An aspartate, the second of two in a row on a short loop between strands, lies at the heart of this site. The target is a FAS1-like dehydratase domain-containing protein from Gordonia, possibly a single domain of it, and the binder is an antibody Fv.

Target sequence: MDSLVEGLSYAIDDVVVDPEHVAEFSAILGAPDDVVPPSYFNVVLMGVVREFVMSGAVPHHGVVHTAEAATYKRTLRLGEVVSTTLEVTTVRRRAGAVQVVTTTTVSAPDEPEIAVVTTTIAFEEEGAAADE

Starting Fv: VH: DVQLQESGPSLVKPSQTLSLTCSVTGDKHRKVSVSWIRKFPGNRLEYMGFVDAFGFAKYNPSLKSRISITRDTSKNQYYLDLNSVTTEDTATYYCANLLLYYWGQGTLVTVSA VL: DIVLTQSPATLSVTPGNSVSLSCRASQSVDTKLHWYQQKSHESPRLLIKYASTLESGIPSRFSGSGSGTDFTLSINSVETEDFGMYFCQQRNLGHSTFGGGTKLEIK

The two are predicted to dock like this:
């Protein structure tokens, strides 16, 4: 169980943008399969998000997404191999509430930050409600 | 920074299954895809296949009837199983990441009666 | 499978001289061709990725060029630690092939 602190990070390297998987994804969307849809970044980033969620650093219930911002330099390419990271960039605790900002990044060899997604979540600390 | 280390038997009898483990250490928060590569006597390298951090595997077609590459995420370990070995499978076996940027030190496996 | 043909099989050189090693692919791999060095009793070491990009920590006397089917690894002013095997490698969606290697040895 990982402690929720600023600088906590997770990485998954060697994520393949697999043409067969992209074709399945595009077919579900009703999109052409000759380019990678921009929404495929969500598929690629799901792994590091899952590692963070499964780490025990945040509760599995009562978590609210309050903000998200994303910057994309380009779309993904078929057959590309990328690296993904998630870093806890801000942890703020106040009056029994916790606010967390994470920064997730997609990069390729020699191309840092193809995508940067910041996500803000909030939840109540266990025990704060018990004091009532 | 992760490190890779191969382990397993150094001697396997013909017709048996060769089973090797790649242990990934150094950063418990970094997951990788693992490839297996072997080097035969005579310096020929053969890419055997990979398994990614999500459990998807792809194999060299010449081995696909005999090979399995799997993982255990709780142990951060990756496994190579090669069935029905012959003396032609004698080689030094390496694990590496998918892109082959970093490699384990290798383990010699001899297939002999 | 994409066949990679390396030449020469053996290259003898006096330290201080420069050499070039060839790798030819049976079909185009664009720039997805990588070069490795392997010394005796060591694991392979990546030298050049994507035909021409020098890996971090590799001496600048190493360089790579080419695209499509014809690729060259160049070593300017060979040093005694450079002797060993050199392999080219292509990778297509996680399936790789290697060249047969070039042995660089002292003349």
């Amino acid at each position: 169980m990982d402690s929720l602190v600023e600088g906590l990070s997770y990485a998954i390297d060697d994520v393949v943008v697999d043409p067969e998987h992209v074709a399945e994804f595009s077919a579900i969307l009703g999109a052409p399969d000759d380019v990678v849809p921009p929404s495929y970044f969500n598929v690629v980033l799901m792994g590091v998000v899952r590692e963070f969620v499964m780490s025990g650093a945040v509760p599995h219930h009562g978590v609210v997404h309050t903000a998200e911002a994303a910057t994309y330099k380009r779309t993904l390419r078929l057959g590309e191999v990328v690296s993904t990271t998630l870093e806890v960039t801000t942890v703020r605790r106040r009056a029994g509430a916790v606010q967390v900002v994470t920064t997730t990044t997609v990069s390729a060899p020699d191309e840092p930050e193809i995508a940067v997604v910041t996500t803000t979540i909030a939840f109540e600390e266990e025990g704060a409600a018990a004091d009532e | 920074d992760v490190q890779l280390q191969e382990s397993g038997p150094s001697l396997v009898k013909p017709s048996q299954t060769l089973s090797l483990t790649c242990s990934v250490t150094g950063d418990k928060h970094r997951k990788v895809s693992v490839s297996w590569i072997r080097k035969f006597p005579g310096n020929r390298l053969e890419y055997m296949g990979f398994v990614d951090a999500f459990g998807f595997a792809k194999y060299n077609p010449s081995l696909k009837s005999r090979i399995s590459i799997t993982r255990d995420t709780s142990k951060n370990q990756y496994y190579l199983d090669l069935n029905s070995v012959t003396t032609e499978d004698t080689a030094t076996y390496y694990c590496a990441n998918l892109l082959l940027y970093y490699w384990g030190q290798g383990t010699l496996v001899t297939v002999s009666a | 499978d994409i066949v990679l043909t390396q030449s020469p099989a053996t290259l003898s050189v006096t330290p201080g001289n420069s050499v070039s090693l060839s790798c030819r692919a049976s079909q185009s791999v664009d720039t997805k061709l990588h070069w490795y060095q392997q010394k005796s009793h060591e694991s392979p070491r990546l030298l050049i990725k994507y035909a021409s990009t020098l890996e971090s920590g590799i001496p600048s006397r190493f360089s790579g060029s080419g695209s499509g089917t014809d690729f060259t690894l160049s070593i300017n002013s060979v040093e005694t630690e450079d002797f060993g095997m050199y392999f080219c490698q292509q990778r297509n969606l996680g399936h790789s092939t290697f060249g047969g290697g070039t042995k660089l040895e002292i003349k």

Numbering is sequential along each chain, which makes that aspartate target D14. Every structure and binding outcome here is computed, and none is measured. Each mutant is built from, and compared with, the reference, meaning the best design so far.

Problem: What does heavy-chain F54L, in CDR-H2, do to the starting design?

Solution: Predicted binding is improved, and this mutant becomes the reference. F54 touches target I12, V15 and G47, whereas leucine keeps only V15. However, heavy-chain F50 now reaches target V16, heavy-chain F56 reaches target D18, and heavy-chain S33 trades a hydrogen bond with target D14 for one with the D13 backbone. The smaller side chain may let its neighbours settle closer.

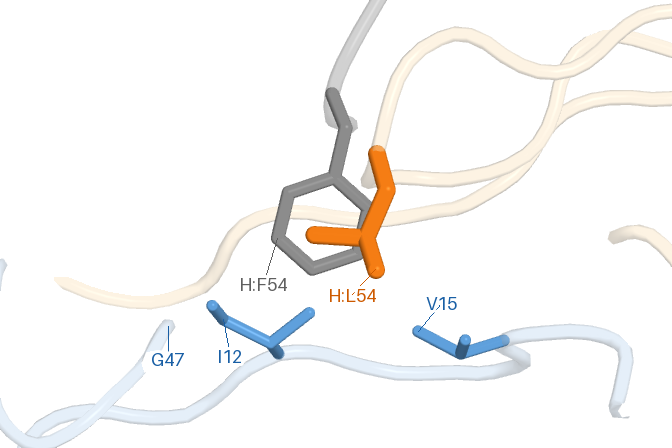
Heavy-chain F54L beside target I12, V15 and G47, with the old side chain gray, the new one orange and target residues blue. These views use one predicted model apiece and draw its polar contacts as dashes; the text goes by what most predictions agree on, which may be fewer bonds.

Problem: How does the light-chain framework swap K49R fare?

Solution: Predicted binding is unchanged, so the reference stays. Lysine has no stable contact in the reference, while arginine forms a salt bridge with target D110. This peripheral charge pair apparently adds little.

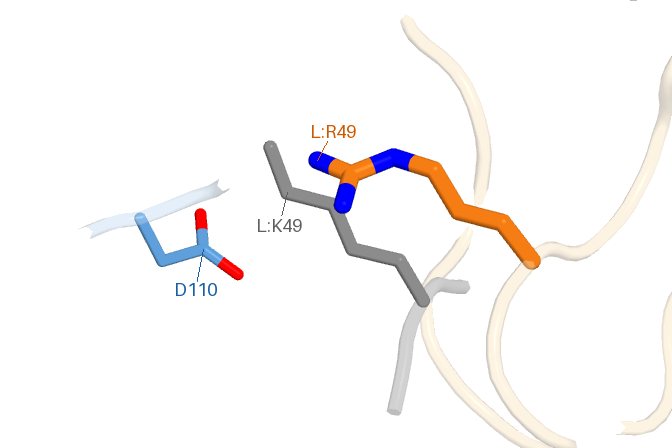
Light-chain K49R with target D110.

Problem: What follows from pairing heavy-chain H29V in CDR-H1 with L98F in CDR-H3?

Solution: The pair is predicted to diminish binding sharply and is dropped. H29 hydrogen-bonds to target D2 and the backbones of S9 and A11, and rests against Y10. Heavy-chain L98 touches target D14, V16 and V81. The mutant cannot be placed reliably. Valine lacks histidine's polar reach and phenylalanine may crowd the interface, but either could be responsible.

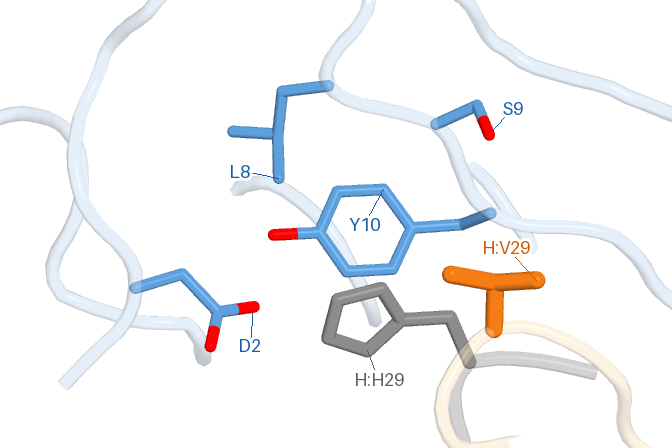
Heavy-chain H29V with target D2, L8, S9 and Y10.

Problem: What if heavy-chain H29R is combined with L99R in CDR-H3?

Solution: This mutant is expected to enhance affinity and becomes the reference. R29 keeps the backbone bond to target A11, lies along L8, S9 and Y10, and makes a salt bridge with D2. Heavy-chain R99 retains leucine's contacts with target D14 and V81, adding P109 and a salt bridge to D14. Heavy-chain K31 loses target I12. Long, positive side chains plausibly suit this acidic surface, though the swaps share the credit.

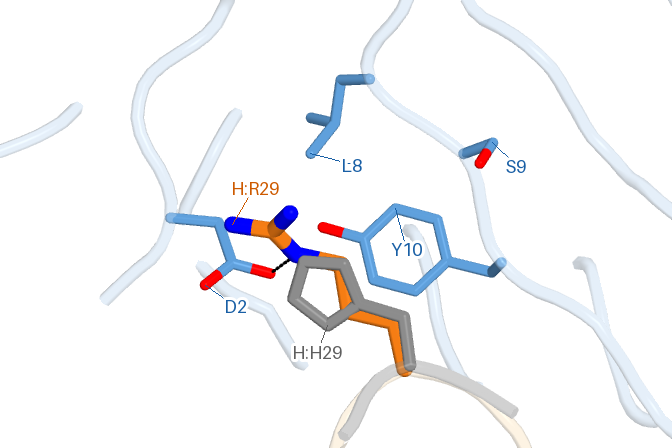
Heavy-chain H29R with target D2, L8, S9 and Y10.

Problem: How do heavy-chain R29A and L98I perform together?

Solution: Predicted binding is greatly reduced, and neither is kept. Alanine retains only the backbone bond to target A11, giving up D2 and the L8 to Y10 stretch. Isoleucine holds target D14 and V16 but loses V81. New contacts from heavy-chain K31 to target I12 and light-chain L93 to target L78 do not compensate.

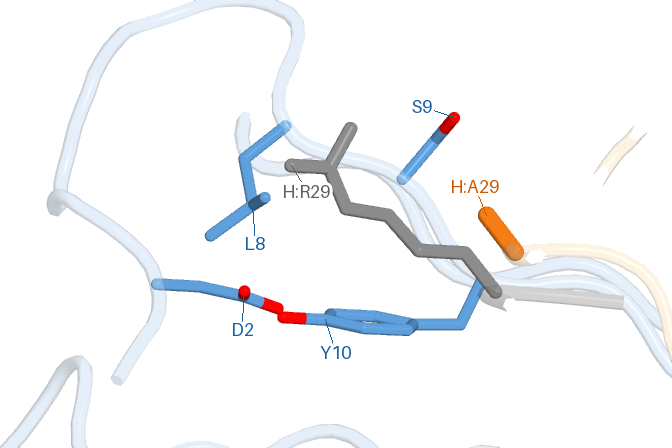
Heavy-chain R29A with target D2, L8, S9 and Y10.

Problem: What is the effect of heavy-chain S33R, in CDR-H1?

Solution: It is far inferior by the score and is discarded. Serine sits against target D14 and hydrogen-bonds to the backbones of D13 and D14. With arginine, no dependable binding mode emerges. Despite the nearby negative charge, there is probably too little room.

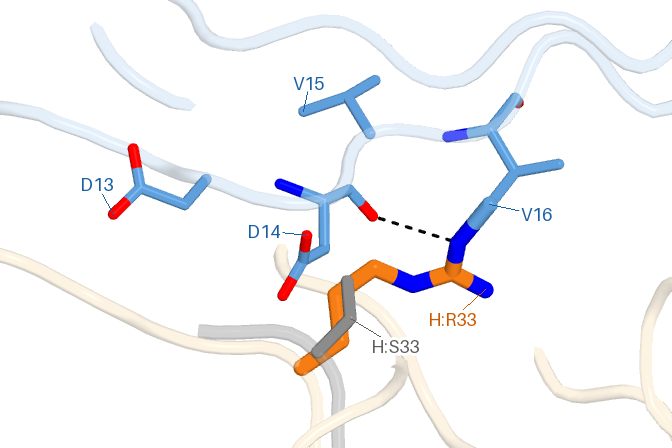
Heavy-chain S33R with target D13, D14, V15 and V16.

Problem: What happens when heavy-chain R29A accompanies light-chain Y50W, in CDR-L2?

Solution: Expected affinity falls steeply, so the reference stands. A29 again keeps only its backbone bond to target A11. Light-chain Y50 grazes target P109, and tryptophan finds no lasting contact. Heavy-chain K31 gains target I12, while heavy-chain L54 loses target V43. Both mutants with R29A fare badly, which implicates the missing arginine without isolating it.

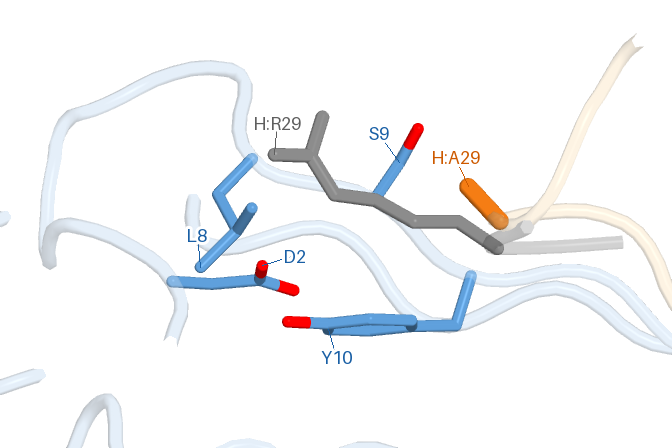
Heavy-chain R29A with target D2, L8, S9 and Y10.

Problem: Does heavy-chain K31R, in CDR-H1, make a difference?

Solution: Predicted binding is about the same, and lysine stays. Both residues touch target E51 and make backbone hydrogen bonds with A11 and D13. Arginine adds contact with I12 and a salt bridge to E51, and light-chain Y50 meets target P109. The shared backbone pairing may matter more than these extras.

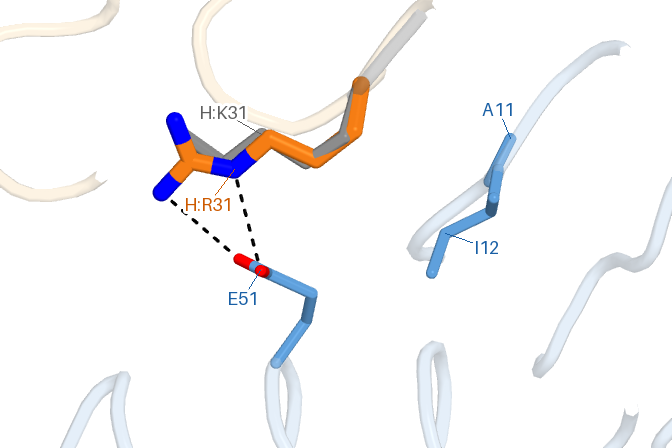
Heavy-chain K31R with target A11, I12 and E51.

Problem: How does heavy-chain K58R, in CDR-H2, compare with the reference?

Solution: It is level by the score and is not adopted. Lysine and arginine each form a salt bridge with target D18, so either positive group seems to serve.

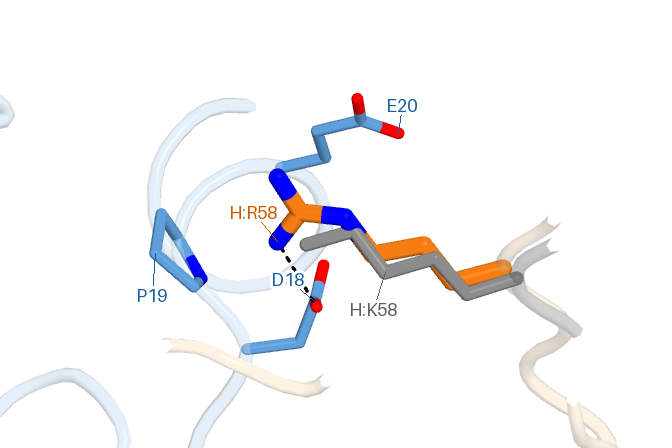
Heavy-chain K58R with target D18, P19 and E20.

Problem: What comes of light-chain T31N, in CDR-L1?

Solution: Expected affinity holds steady, as does the reference. Neither threonine nor asparagine contacts the target consistently, which likely explains the indifference.

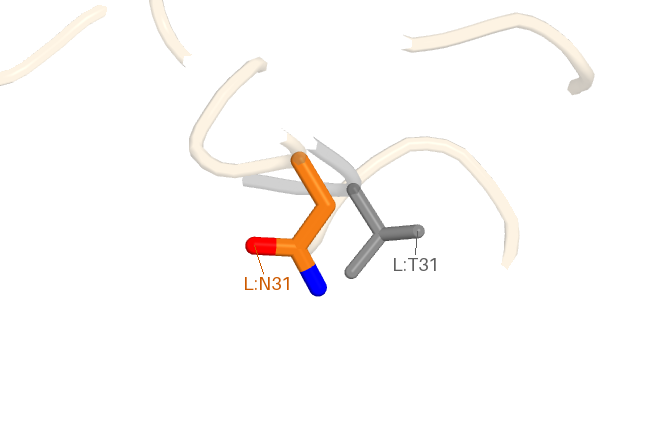
Light-chain T31N, with no target residue near enough to draw.

Problem: What does heavy-chain R99Y do?

Solution: It is predicted to diminish binding greatly and is set aside. Tyrosine keeps target V81 but loses P109 and all contact with D14, including the salt bridge. Heavy-chain K31 picks up target I12 and light-chain L93 picks up target V16, to no avail. This lone swap suggests that arginine's charge and reach matter here.

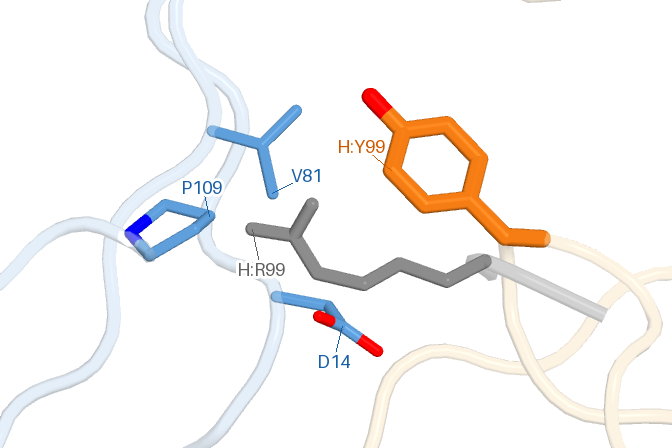
Heavy-chain R99Y with target D14, V81 and P109.

Problem: How does heavy-chain R30S in CDR-H1 fare alongside N97Y in CDR-H3?

Solution: The mutant is much inferior by the score, and both swaps are dropped. R30 lies against target A11 and D13 and forms a salt bridge with D13, while heavy-chain N97 only brushes target D14. The mutant's placement is too uncertain to interpret. Lost charge, added bulk or both could be the cause.

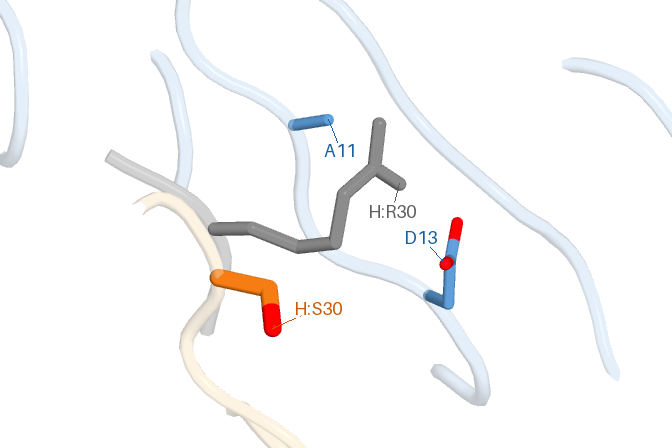
Heavy-chain R30S with target A11 and D13.

Problem: What results from heavy-chain K28R, in CDR-H1?

Solution: Predicted binding is essentially unchanged, so K28 remains. Either residue forms a salt bridge with target D2. In the mutant, heavy-chain R29 loses its own bridge to D2 and gains a hydrogen bond to the target S9 backbone. Light-chain Y50 touches target P109, while heavy-chain R71 comes near the like-charged target R50. These shifts may cancel.

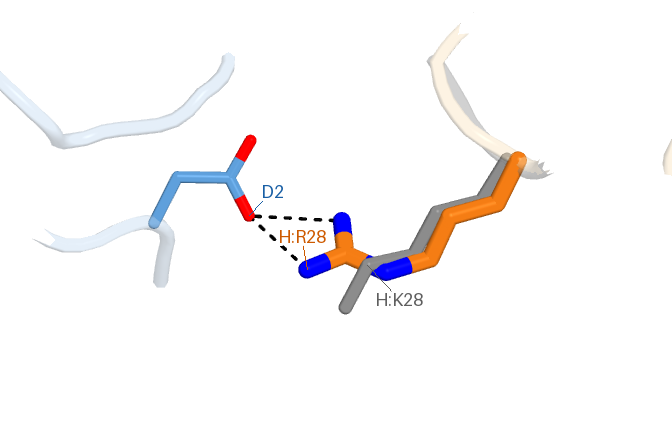
Heavy-chain K28R with target D2.

Problem: What about heavy-chain R29Q together with R30W?

Solution: The pair is expected to reduce affinity severely and is not retained. The arginines bridge to target D2 and D13 and cover L8 through A11. With neutral replacements, the model finds no convincing arrangement. Losing positive charge is a plausible cause, though the two effects cannot be separated.

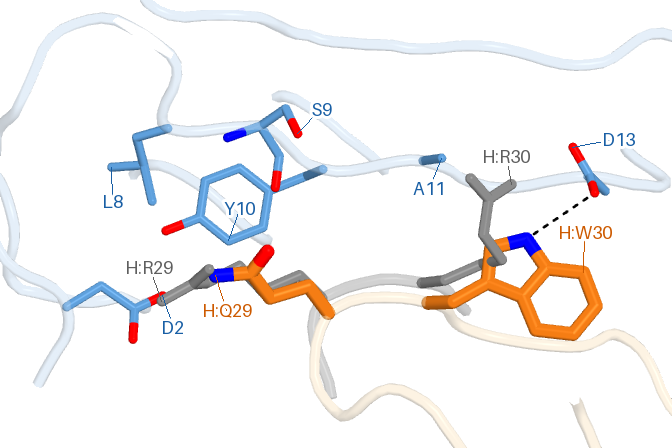
Heavy-chain R29Q and R30W with target D2, L8, S9, Y10, A11 and D13.

Problem: How does heavy-chain F50L, in CDR-H2, turn out?

Solution: Predicted binding drops a long way, so phenylalanine stays. Its ring rests on target V16, whereas leucine makes no stable contact, and heavy-chain L54 also loses target V43. Leucine is probably too short to fill this hydrophobic spot.

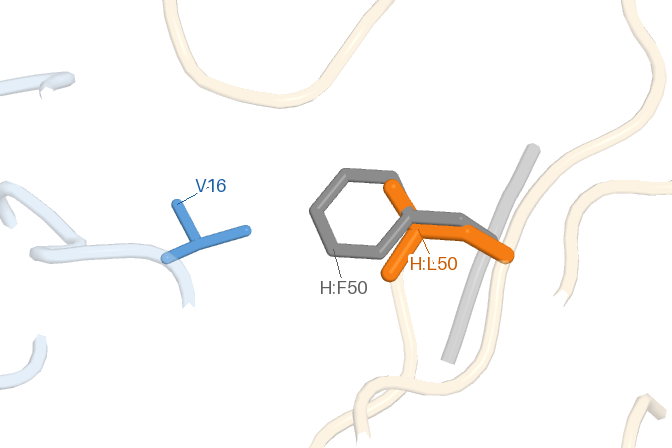
Heavy-chain F50L with target V16.

Problem: What is the effect of heavy-chain A53G, in CDR-H2?

Solution: It is predicted to boost binding and becomes the reference. Alanine only skims target I12 and D13, but glycine makes backbone hydrogen bonds with D13 and D14. Heavy-chain S33 exchanges its bonds to those backbones for one to the D14 side chain. Heavy-chain K31 gains target I12 and a salt bridge to E51, while heavy-chain L54 loses target V43. Removing the methyl group probably lets the two main chains approach.

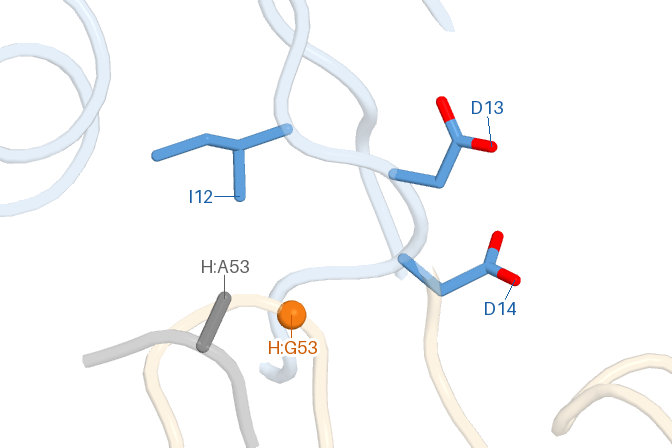
Heavy-chain A53G with target I12, D13 and D14.

The best design overall carries heavy-chain H29R, A53G, F54L and L99R. Its predicted binding is far better than the starting design's, and its interface is modelled with confidence.

Final Fv: VH: DVQLQESGPSLVKPSQTLSLTCSVTGDKRRKVSVSWIRKFPGNRLEYMGFVDGLGFAKYNPSLKSRISITRDTSKNQYYLDLNSVTTEDTATYYCANLRLYYWGQGTLVTVSA VL: DIVLTQSPATLSVTPGNSVSLSCRASQSVDTKLHWYQQKSHESPRLLIKYASTLESGIPSRFSGSGSGTDFTLSINSVETEDFGMYFCQQRNLGHSTFGGGTKLEIK

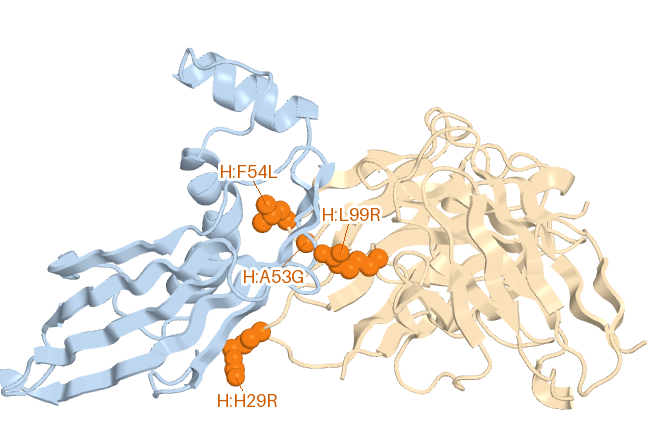
The final complex, with the target pale blue, the binder pale orange and side chains that differ from the start as orange spheres.

The predictions favor a heavy-chain interface that pairs with the target backbone and meets its acidic residues with positive charge. Heavy-chain R29 and K31 bond to the backbone at target A11, K31 also at D13, and G53 at D13 and D14. Heavy-chain R99 pairs with target D14, R30 with D13, K31 with E51 and K58 with D18. Lysine and arginine serve about equally at heavy-chain 28, 31 and 58. At heavy-chain 29, a long side chain along target L8 to Y10 appears useful, although its bridge to D2 is absent from the final model.

Size matters as well. The models prefer a small serine at heavy-chain 33, glycine at 53, leucine at 54 against target I12 and V15, and phenylalanine at 50 against target V16. Heavy-chain L98, beside target D14 and V81, is sensibly kept, though it is never swapped alone. The predictions argue against arginine at heavy-chain 33, leucine at 50 and tyrosine at 99 and, on evidence from paired swaps only, against replacing the arginines at 29 and 30. The single light-chain swaps, at 31 and 49, offer no predicted gain.